The site on the DUF4911 domain-containing protein from Bdellovibrionota posed a problem of mixed chemistry. Its helices and neighboring strands set aromatic rings among charged side chains, so a binder had to cover nonpolar surface while accommodating groups that prefer water. Nothing here was measured: all structures and outcomes were computed.

Target sequence: MSATDYKTQLWHLVLRAPKEESAFIYFQLESNEGLAFYSTLDSSLNAEYRDIELHSPISLKPEVEQFLSYLESKISLERIVDEVIEDTAHIKGHQN

Starting design, a 124-residue nanobody: QVQLQESGGGLVQAGDSLRLSCAASGRTSDIDFMGWFRQAPGKEREFVAGITPDSGPPHYADFVKGRFTISRDNVKNTVYLQMNSLKPEDTAVYYCAALTEDEEPKGRTPNVYWGQGTQVTVSS

The two are predicted to dock like this:
């Protein structure tokens, strides 16, 4: 596996949306490959909403901002986490 | 775990209508969302419409502008895309997609399943 000697800044977001809107977000992410790694956080008992976690290299911030602006124009969306973090872990896409 | 089969595509004239169907089989009780995407030659795949099994409203891409209607038959686990007032720019392969949430202890990434696509060609 590759070394973790290099630091990379990541934009860490958690987006909260009504449950019925969350699949729209996933499909938009599928349409915009490479913007971010994403997953749904475990909020299994919150049937009314979904929390979707995104990590994106900070170099893509302008593109991700445009994507977020688009989503916010179409659906009710809340950024419940919005922070820049340093990735001290291995950053290859095959990190298991 | 989920298989999707599209049907109903074909060659039509501008102004015509088509109805696409997507039948889901397998572990269909896990499906949270179904929808349609399309991909025209030389273009990226784009969202068309989506619907949940719940009473939430359907979602449409801006280019639909009221011409398409998505609906779902929960008994048959089938979604339909009624496409009216078709234009040559609607020519594309239309793909059905289904989204499920895993129940696995660690995995919260939704699974997305795709059909093989059905060709819609609209001639002027």
């Amino acid at each position: 596996m590759s070394a973790t000697d290099y630091k990379t800044q990541l934009w860490h977001l958690v987006l909260r949306a009504p449950k019925e809107e969350s699949a729209f977000i996933y499909f938009q992410l599928e349409s915009n490959e490479g913007l971010a790694f994403y997953s749904t956080l475990d909020s299994s008992l919150n049937a009314e909403y979904r929390d979707i976690e995104l990590h994106s290299p900070i170099s893509l911030k302008p593109e991700v901002e445009q994507f977020l602006s688009y989503l916010e124009s179409k659906i009710s969306l809340e950024r419940i986490v919005d922070e820049v973090i340093e990735d001290t872990a291995h950053i290859k896409g095959h990190q298991n | 775990q989920v298989q999707l089969q599209e049907s109903g595509g074909g060659l039509v004239q501008a102004g015509d209508s088509l109805r696409l169907s997507c039948a889901a089989s397998g572990r269909t009780s896990d499906i949270d969302f179904m929808g349609w995407f399309r991909q025209a030659p030389g273009k990226e795949r784009e969202f068309v419409a989506g619907i949940t099994p719940d009473s939430g409203p359907p979602h449409y891409a801006d280019f639909v502008k009221g011409r398409f209607t998505i609906s779902r038959d929960n008994v048959k686990n089938t979604v339909y895309l009624q496409m009216n007032s078709l234009k040559p720019e609607d020519t594309a392969v239309y793909y059905c997609a289904a989204l499920t949430e895993d129940e696995e202890p660690k995995g919260r990434t939704p699974n997305v399943y795709w059909g093989q696509g059905t060709q819609v060609t609209v001639s002027s």

Residues were numbered sequentially along each chain, without an antibody numbering scheme. Each candidate was built on the current lead, the best design up to that point, and compared with it. All swaps were in the binder.

## Candidate 1: along CDR3

P105G+K106G+P110H scored above the starting design and became the current lead. Where proline had only rested against target Y26, H110 also reached target E30 and hydrogen-bonded to target Y38, as its polar ring allowed. Positions 105 and 106 made no lasting contact before or after, though glycine may have loosened the loop.

The pose shifted: binder V112 met target F27, and the backbone of binder Y60 hydrogen-bonded to target K74. Binder E101 lost its salt bridge to target R50, which now lay near binder R108. The gain could not be assigned to one swap.

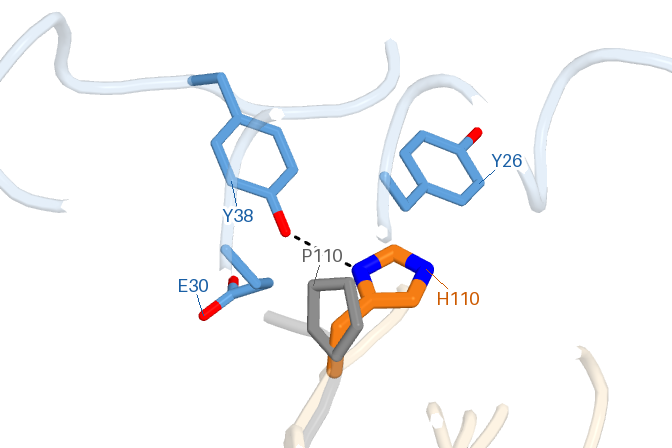
P110H beside target Y26, E30 and Y38, with the old binder overlaid on the new pose, the old side chain gray, the new one orange and target residues blue. In every panel, a dashed line is a polar contact in that particular model; the description keeps to bonds found in a majority of the models.

## Candidate 2: two CDR1 positions

F33M+G35D underperformed the current lead in silico. Binder F33 had lain against target A23, F24 and F27, while G35 just grazed F27. The variant could not be placed reliably, but losing a ring and adding a charge beside this nonpolar patch were both plausible costs.

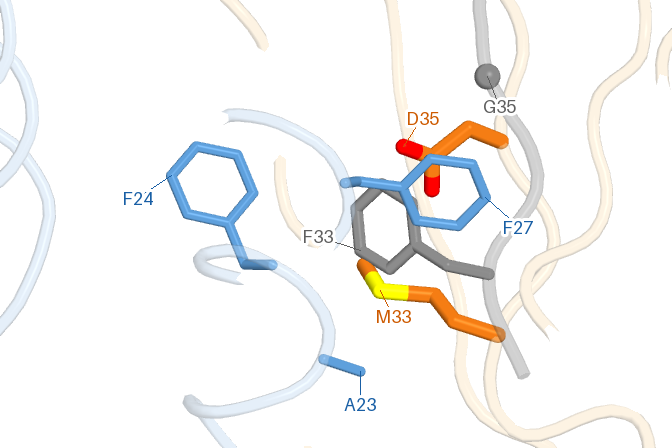
F33M+G35D near target A23, F24 and F27.

## Candidate 3: polar side chains in CDR3

The calculation disfavored D102E+H110Q. No dependable pose emerged. Since binder D102 had made no stable contact, suspicion fell on position 110, where flexible glutamine might not have reproduced the ring's fit against target Y26, E30 and Y38.

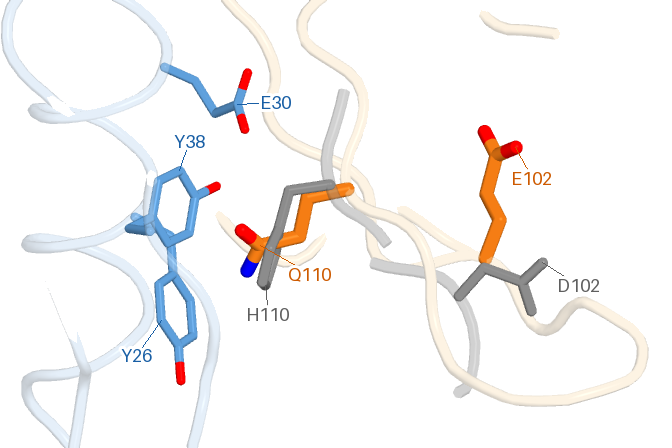
D102E+H110Q overlaid on the earlier design's pose, with target Y26, E30 and Y38.

## Candidate 4: aspartate at 33

F33D scored below the current lead. Its pose was uncertain, but this lone swap showed that position 33 mattered. A short carboxylate was presumably costly to bury and unable to cover target A23, F24 and F27 as phenylalanine had.

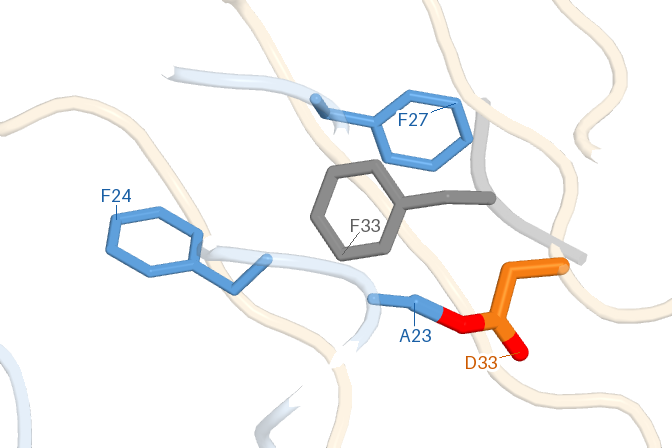
F33D beside target A23, F24 and F27.

## Candidate 5: across CDR1 and CDR3

D32I+L99A+R108N was disfavored by the calculation. In a shifted pose, I32 settled against target A23 and Y26, whereas aspartate had only brushed A23. However, A99 kept just F27 of leucine's contacts with target A23, Y26 and F27, and N108 lost arginine's contact with target T40. Binder E101 regained its salt bridge to target R50, but H110 lost target E30 and its hydrogen bond to Y38. The losses apparently outweighed the gains.

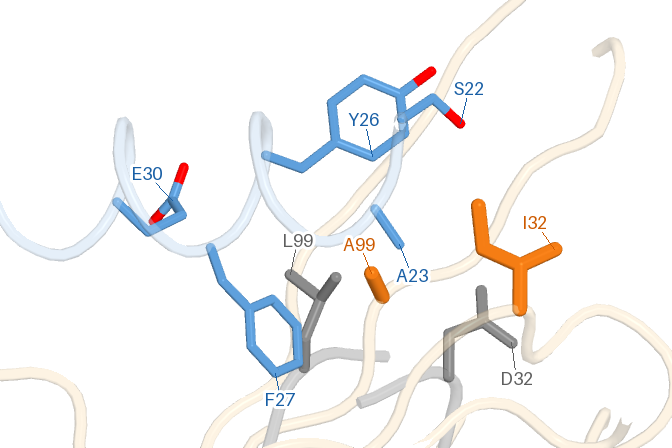
D32I+L99A near target S22, A23, Y26, F27 and E30.

## Candidate 6: charge reversal at 108

R108E scored about level with the current lead and was not kept. Glutamate preserved the contact with target T40 and removed the like-charge pairing with target R50, without forming a salt bridge. That apparent repulsion therefore seemed to cost little.

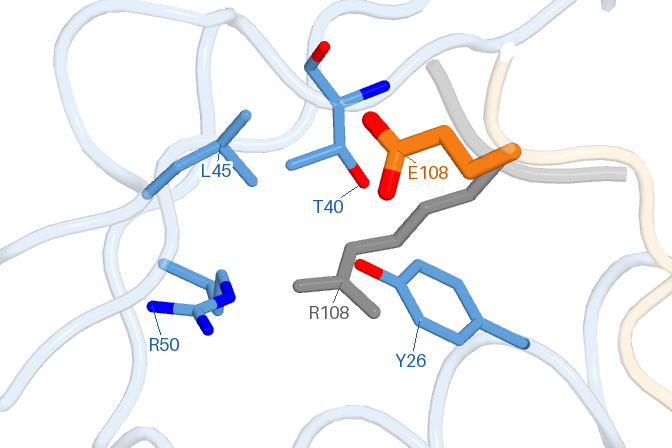
R108E near target Y26, T40, L45 and R50.

## Candidate 7: positions 32 and 99

D32L+L99R scored far below the current lead. The modelling gave no trustworthy pose. Binder D32 had been marginal to the interface, whereas L99 had lain against target A23, Y26 and F27, making a long, charged arginine there the likelier cause.

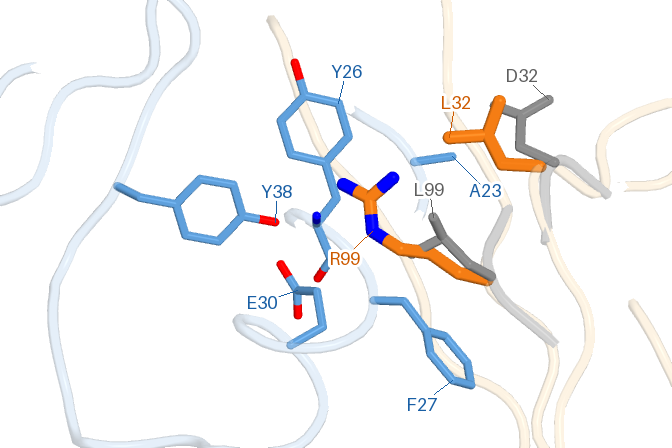
D32L+L99R overlaid on the earlier design's pose, with target A23, Y26, F27, E30 and Y38.

## Candidate 8: tryptophan and lysine in CDR3

In silico, A98W+V112K underperformed the current lead. K112 formed salt bridges with target E30 and E33 but gave up valine's contact with target F27, and binder H110 slipped off target E30. W98 found no lasting partner, where alanine had grazed target F27. Exposed ion pairs may have been a poor trade for nonpolar packing, although the bulky tryptophan could also have been responsible.

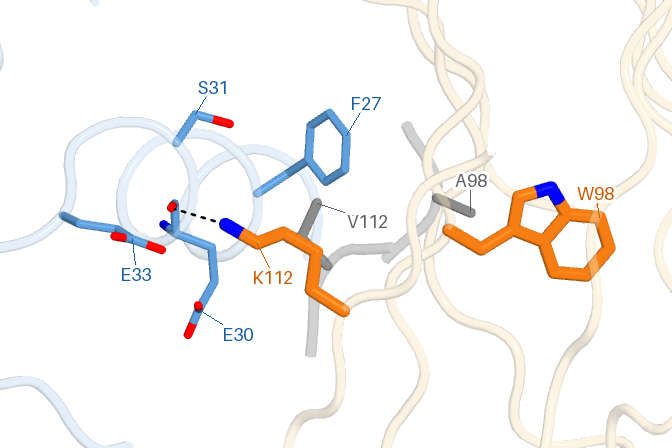
A98W+V112K near target F27, E30, S31 and E33.

## Candidate 9: valine at 110

The calculation disfavored H110V. The variant had no reliable pose, but valine could offer neither histidine's flat ring to target Y26 nor a side-chain hydrogen bond to target Y38. This single swap supported a role for histidine itself.

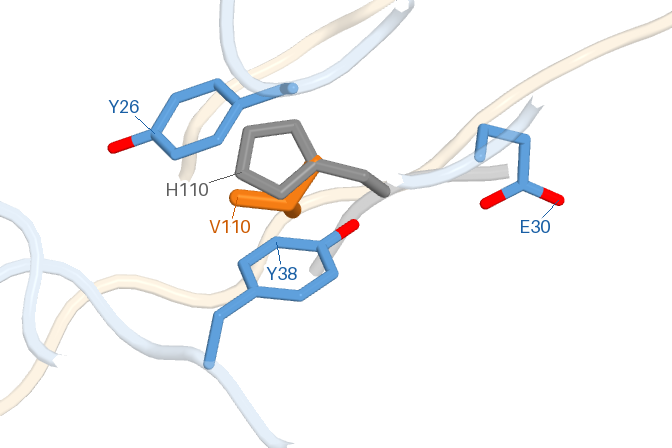
H110V beside target Y26, E30 and Y38.

## Candidate 10: positions 29 and 112

S29D+V112L outperformed the current lead in silico and replaced it. Leucine retained valine's contacts with target F27 and E30 and extended to S31, while position 29 in CDR1 had no persistent contact in either form. Fuller coverage of the helix was the natural explanation, though the swaps were not separated.

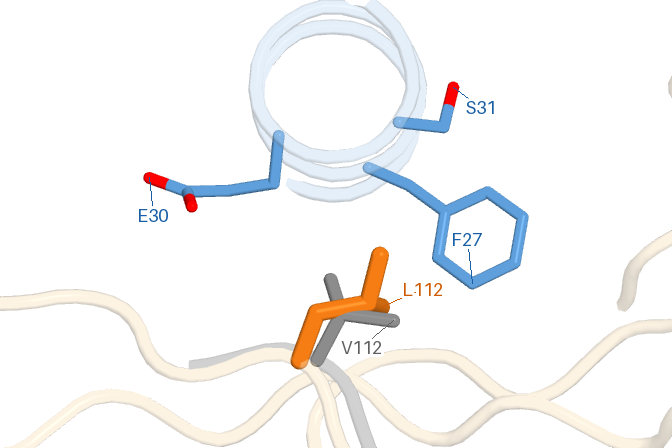
V112L beside target F27, E30 and S31.

## Candidate 11: threonine in CDR2

P58T was favored by the calculation and was carried forward. Neither residue engaged the target steadily, but the adjacent binder P57 now lay against target E20 and E21. Releasing proline's backbone constraint may have let its neighbor approach the helix.

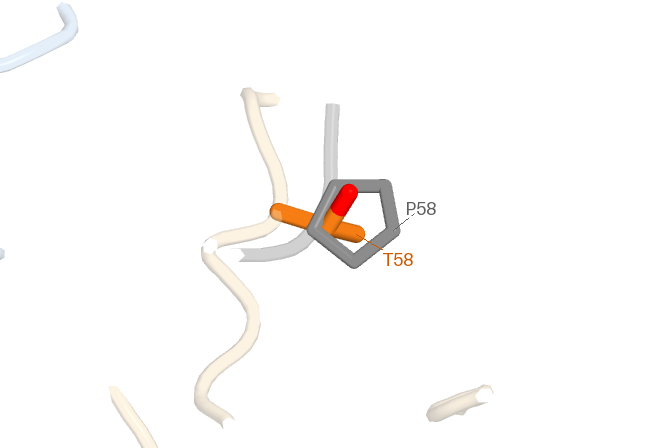
P58T, with no target residue close enough to be drawn.

## Candidate 12: positions 33, 108 and 112

F33V+R108K+L112K fell far below the current lead in the calculation. V33 retained target A23 and F27 but lost F24, and K112 kept E30 but lost F27 and S31. Binder L99 also left target A23. K108 exchanged arginine's contact with target L45 and proximity to R50 for a salt bridge to D42, and binder F47 reached target Q28. Those additions seemingly could not offset thinner coverage of the aromatic patch.

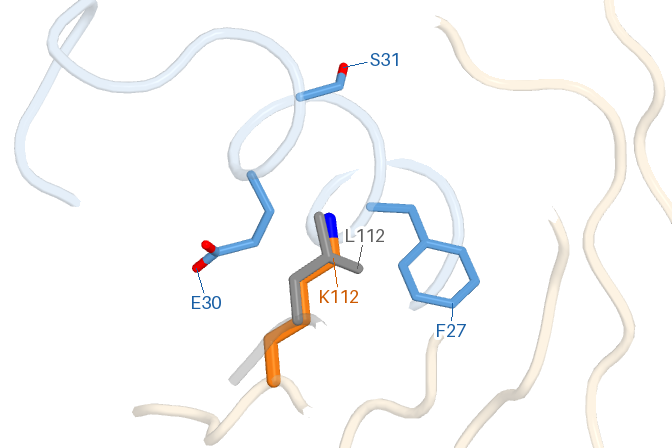
L112K beside target F27, E30 and S31.

## Candidate 13: serine at 35

G35S scored below the current lead. Serine pressed against target F27, which glycine had only skimmed, while binder L99 lost target A23. Even a small polar side chain here may have crowded the ring and disturbed the packing nearby.

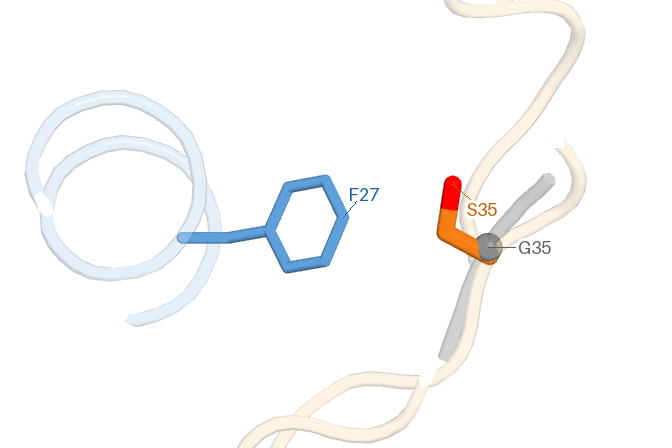
G35S beside target F27.

## Candidate 14: across CDR1 and CDR2

The calculation favored D32A+P53V, which became the current lead. Like aspartate, A32 only brushed target A23, and position 53 made no stable contact before or after. Binder R108 lost target L45. The contacts did not explain the improvement.

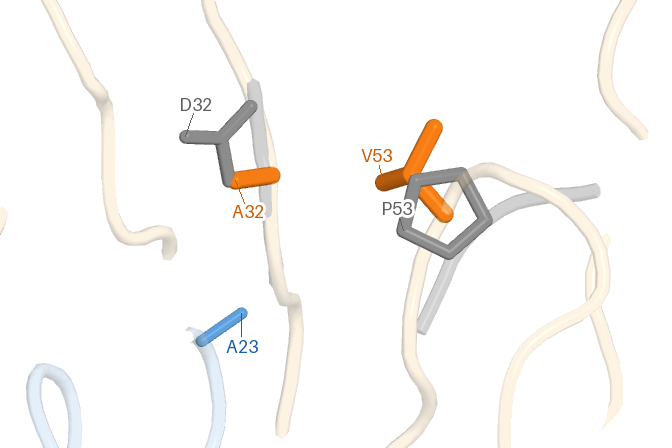
D32A+P53V, with target A23.

## Candidate 15: across CDR2 and CDR3

H59K+L99P underperformed the current lead by a wide margin in silico. K59 stayed against target F24 and replaced histidine's hydrogen bond to E21 with a salt bridge. P99 kept only F27 of leucine's contacts with target A23, Y26, F27 and E30. Binder P57 lost target E20, and H110 lost both E30 and its hydrogen bond to Y38. Proline plausibly removed packing and distorted CDR3, but the lysine's share was unknown.

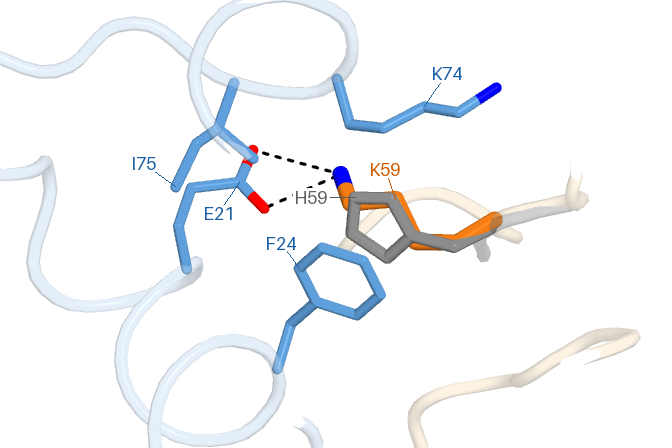
H59K near target E21, F24, K74 and I75.

## Candidate 16: serine at 99

L99S was disfavored by the calculation. Serine touched only target F27, giving up A23, Y26 and E30, and binder H110 again lost its hydrogen bond to target Y38. Alanine and proline at 99 had accompanied the same loss, suggesting that leucine both covered the helix and helped position the histidine.

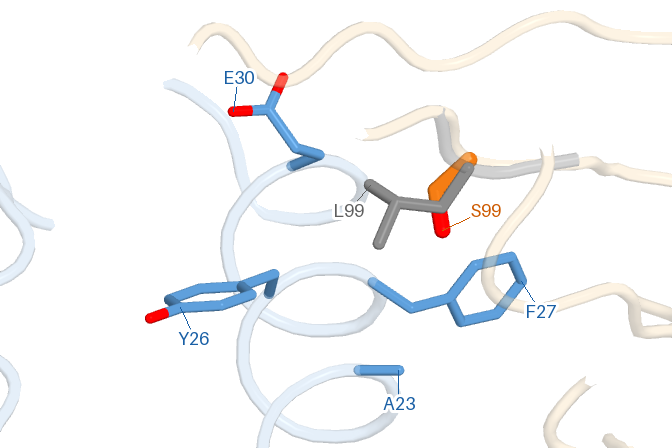
L99S near target A23, Y26, F27 and E30.

## What the site called for

Candidate 14 was the best design overall, scoring far above the start with a confidently predicted interface. It carried S29D+D32A+P53V+P58T+P105G+K106G+P110H+V112L.

Final sequence: QVQLQESGGGLVQAGDSLRLSCAASGRTDDIAFMGWFRQAPGKEREFVAGITVDSGPTHYADFVKGRFTISRDNVKNTVYLQMNSLKPEDTAVYYCAALTEDEEGGGRTHNLYWGQGTQVTVSS

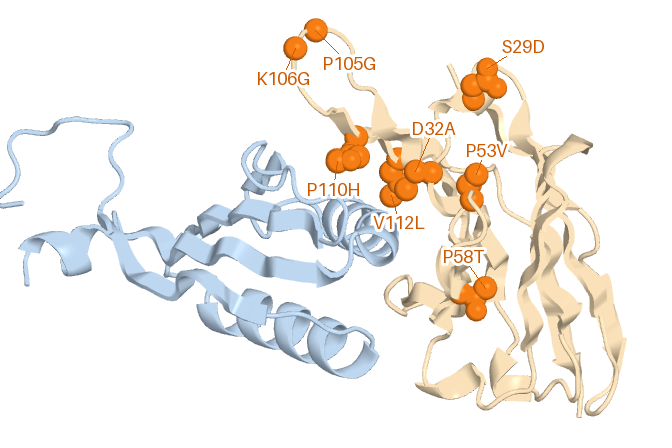
The whole final complex, with the target pale blue, the binder pale orange and side chains that differ from the start as orange spheres.

The predictions favored close nonpolar coverage of target F27 and its neighbors A23, F24 and Y26. This meant an aromatic ring at binder 33, leucine at 99 and probably at 112, and glycine at 35 to leave room. Binder F37, F47 and A97 completed the enclosure of target F27, though they were never varied. At 110 the preference was for histidine, a ring able to lie against target Y26 and hydrogen-bond to Y38.

Polar contacts lined the rim: binder H59 with target E21, R45 with the backbone of target S31, and D62 and the Y60 backbone with target K74. Their individual worth was not isolated. Nearby, threonine was preferred to proline at binder 58, and position 108 tolerated either charge.

The changes to avoid, according to the predictions, were smaller or charged side chains at binder 33 and 99, added bulk at 35, and loss of the histidine at 110. New salt bridges did not rescue any candidate that gave up packing on the target's aromatic patch.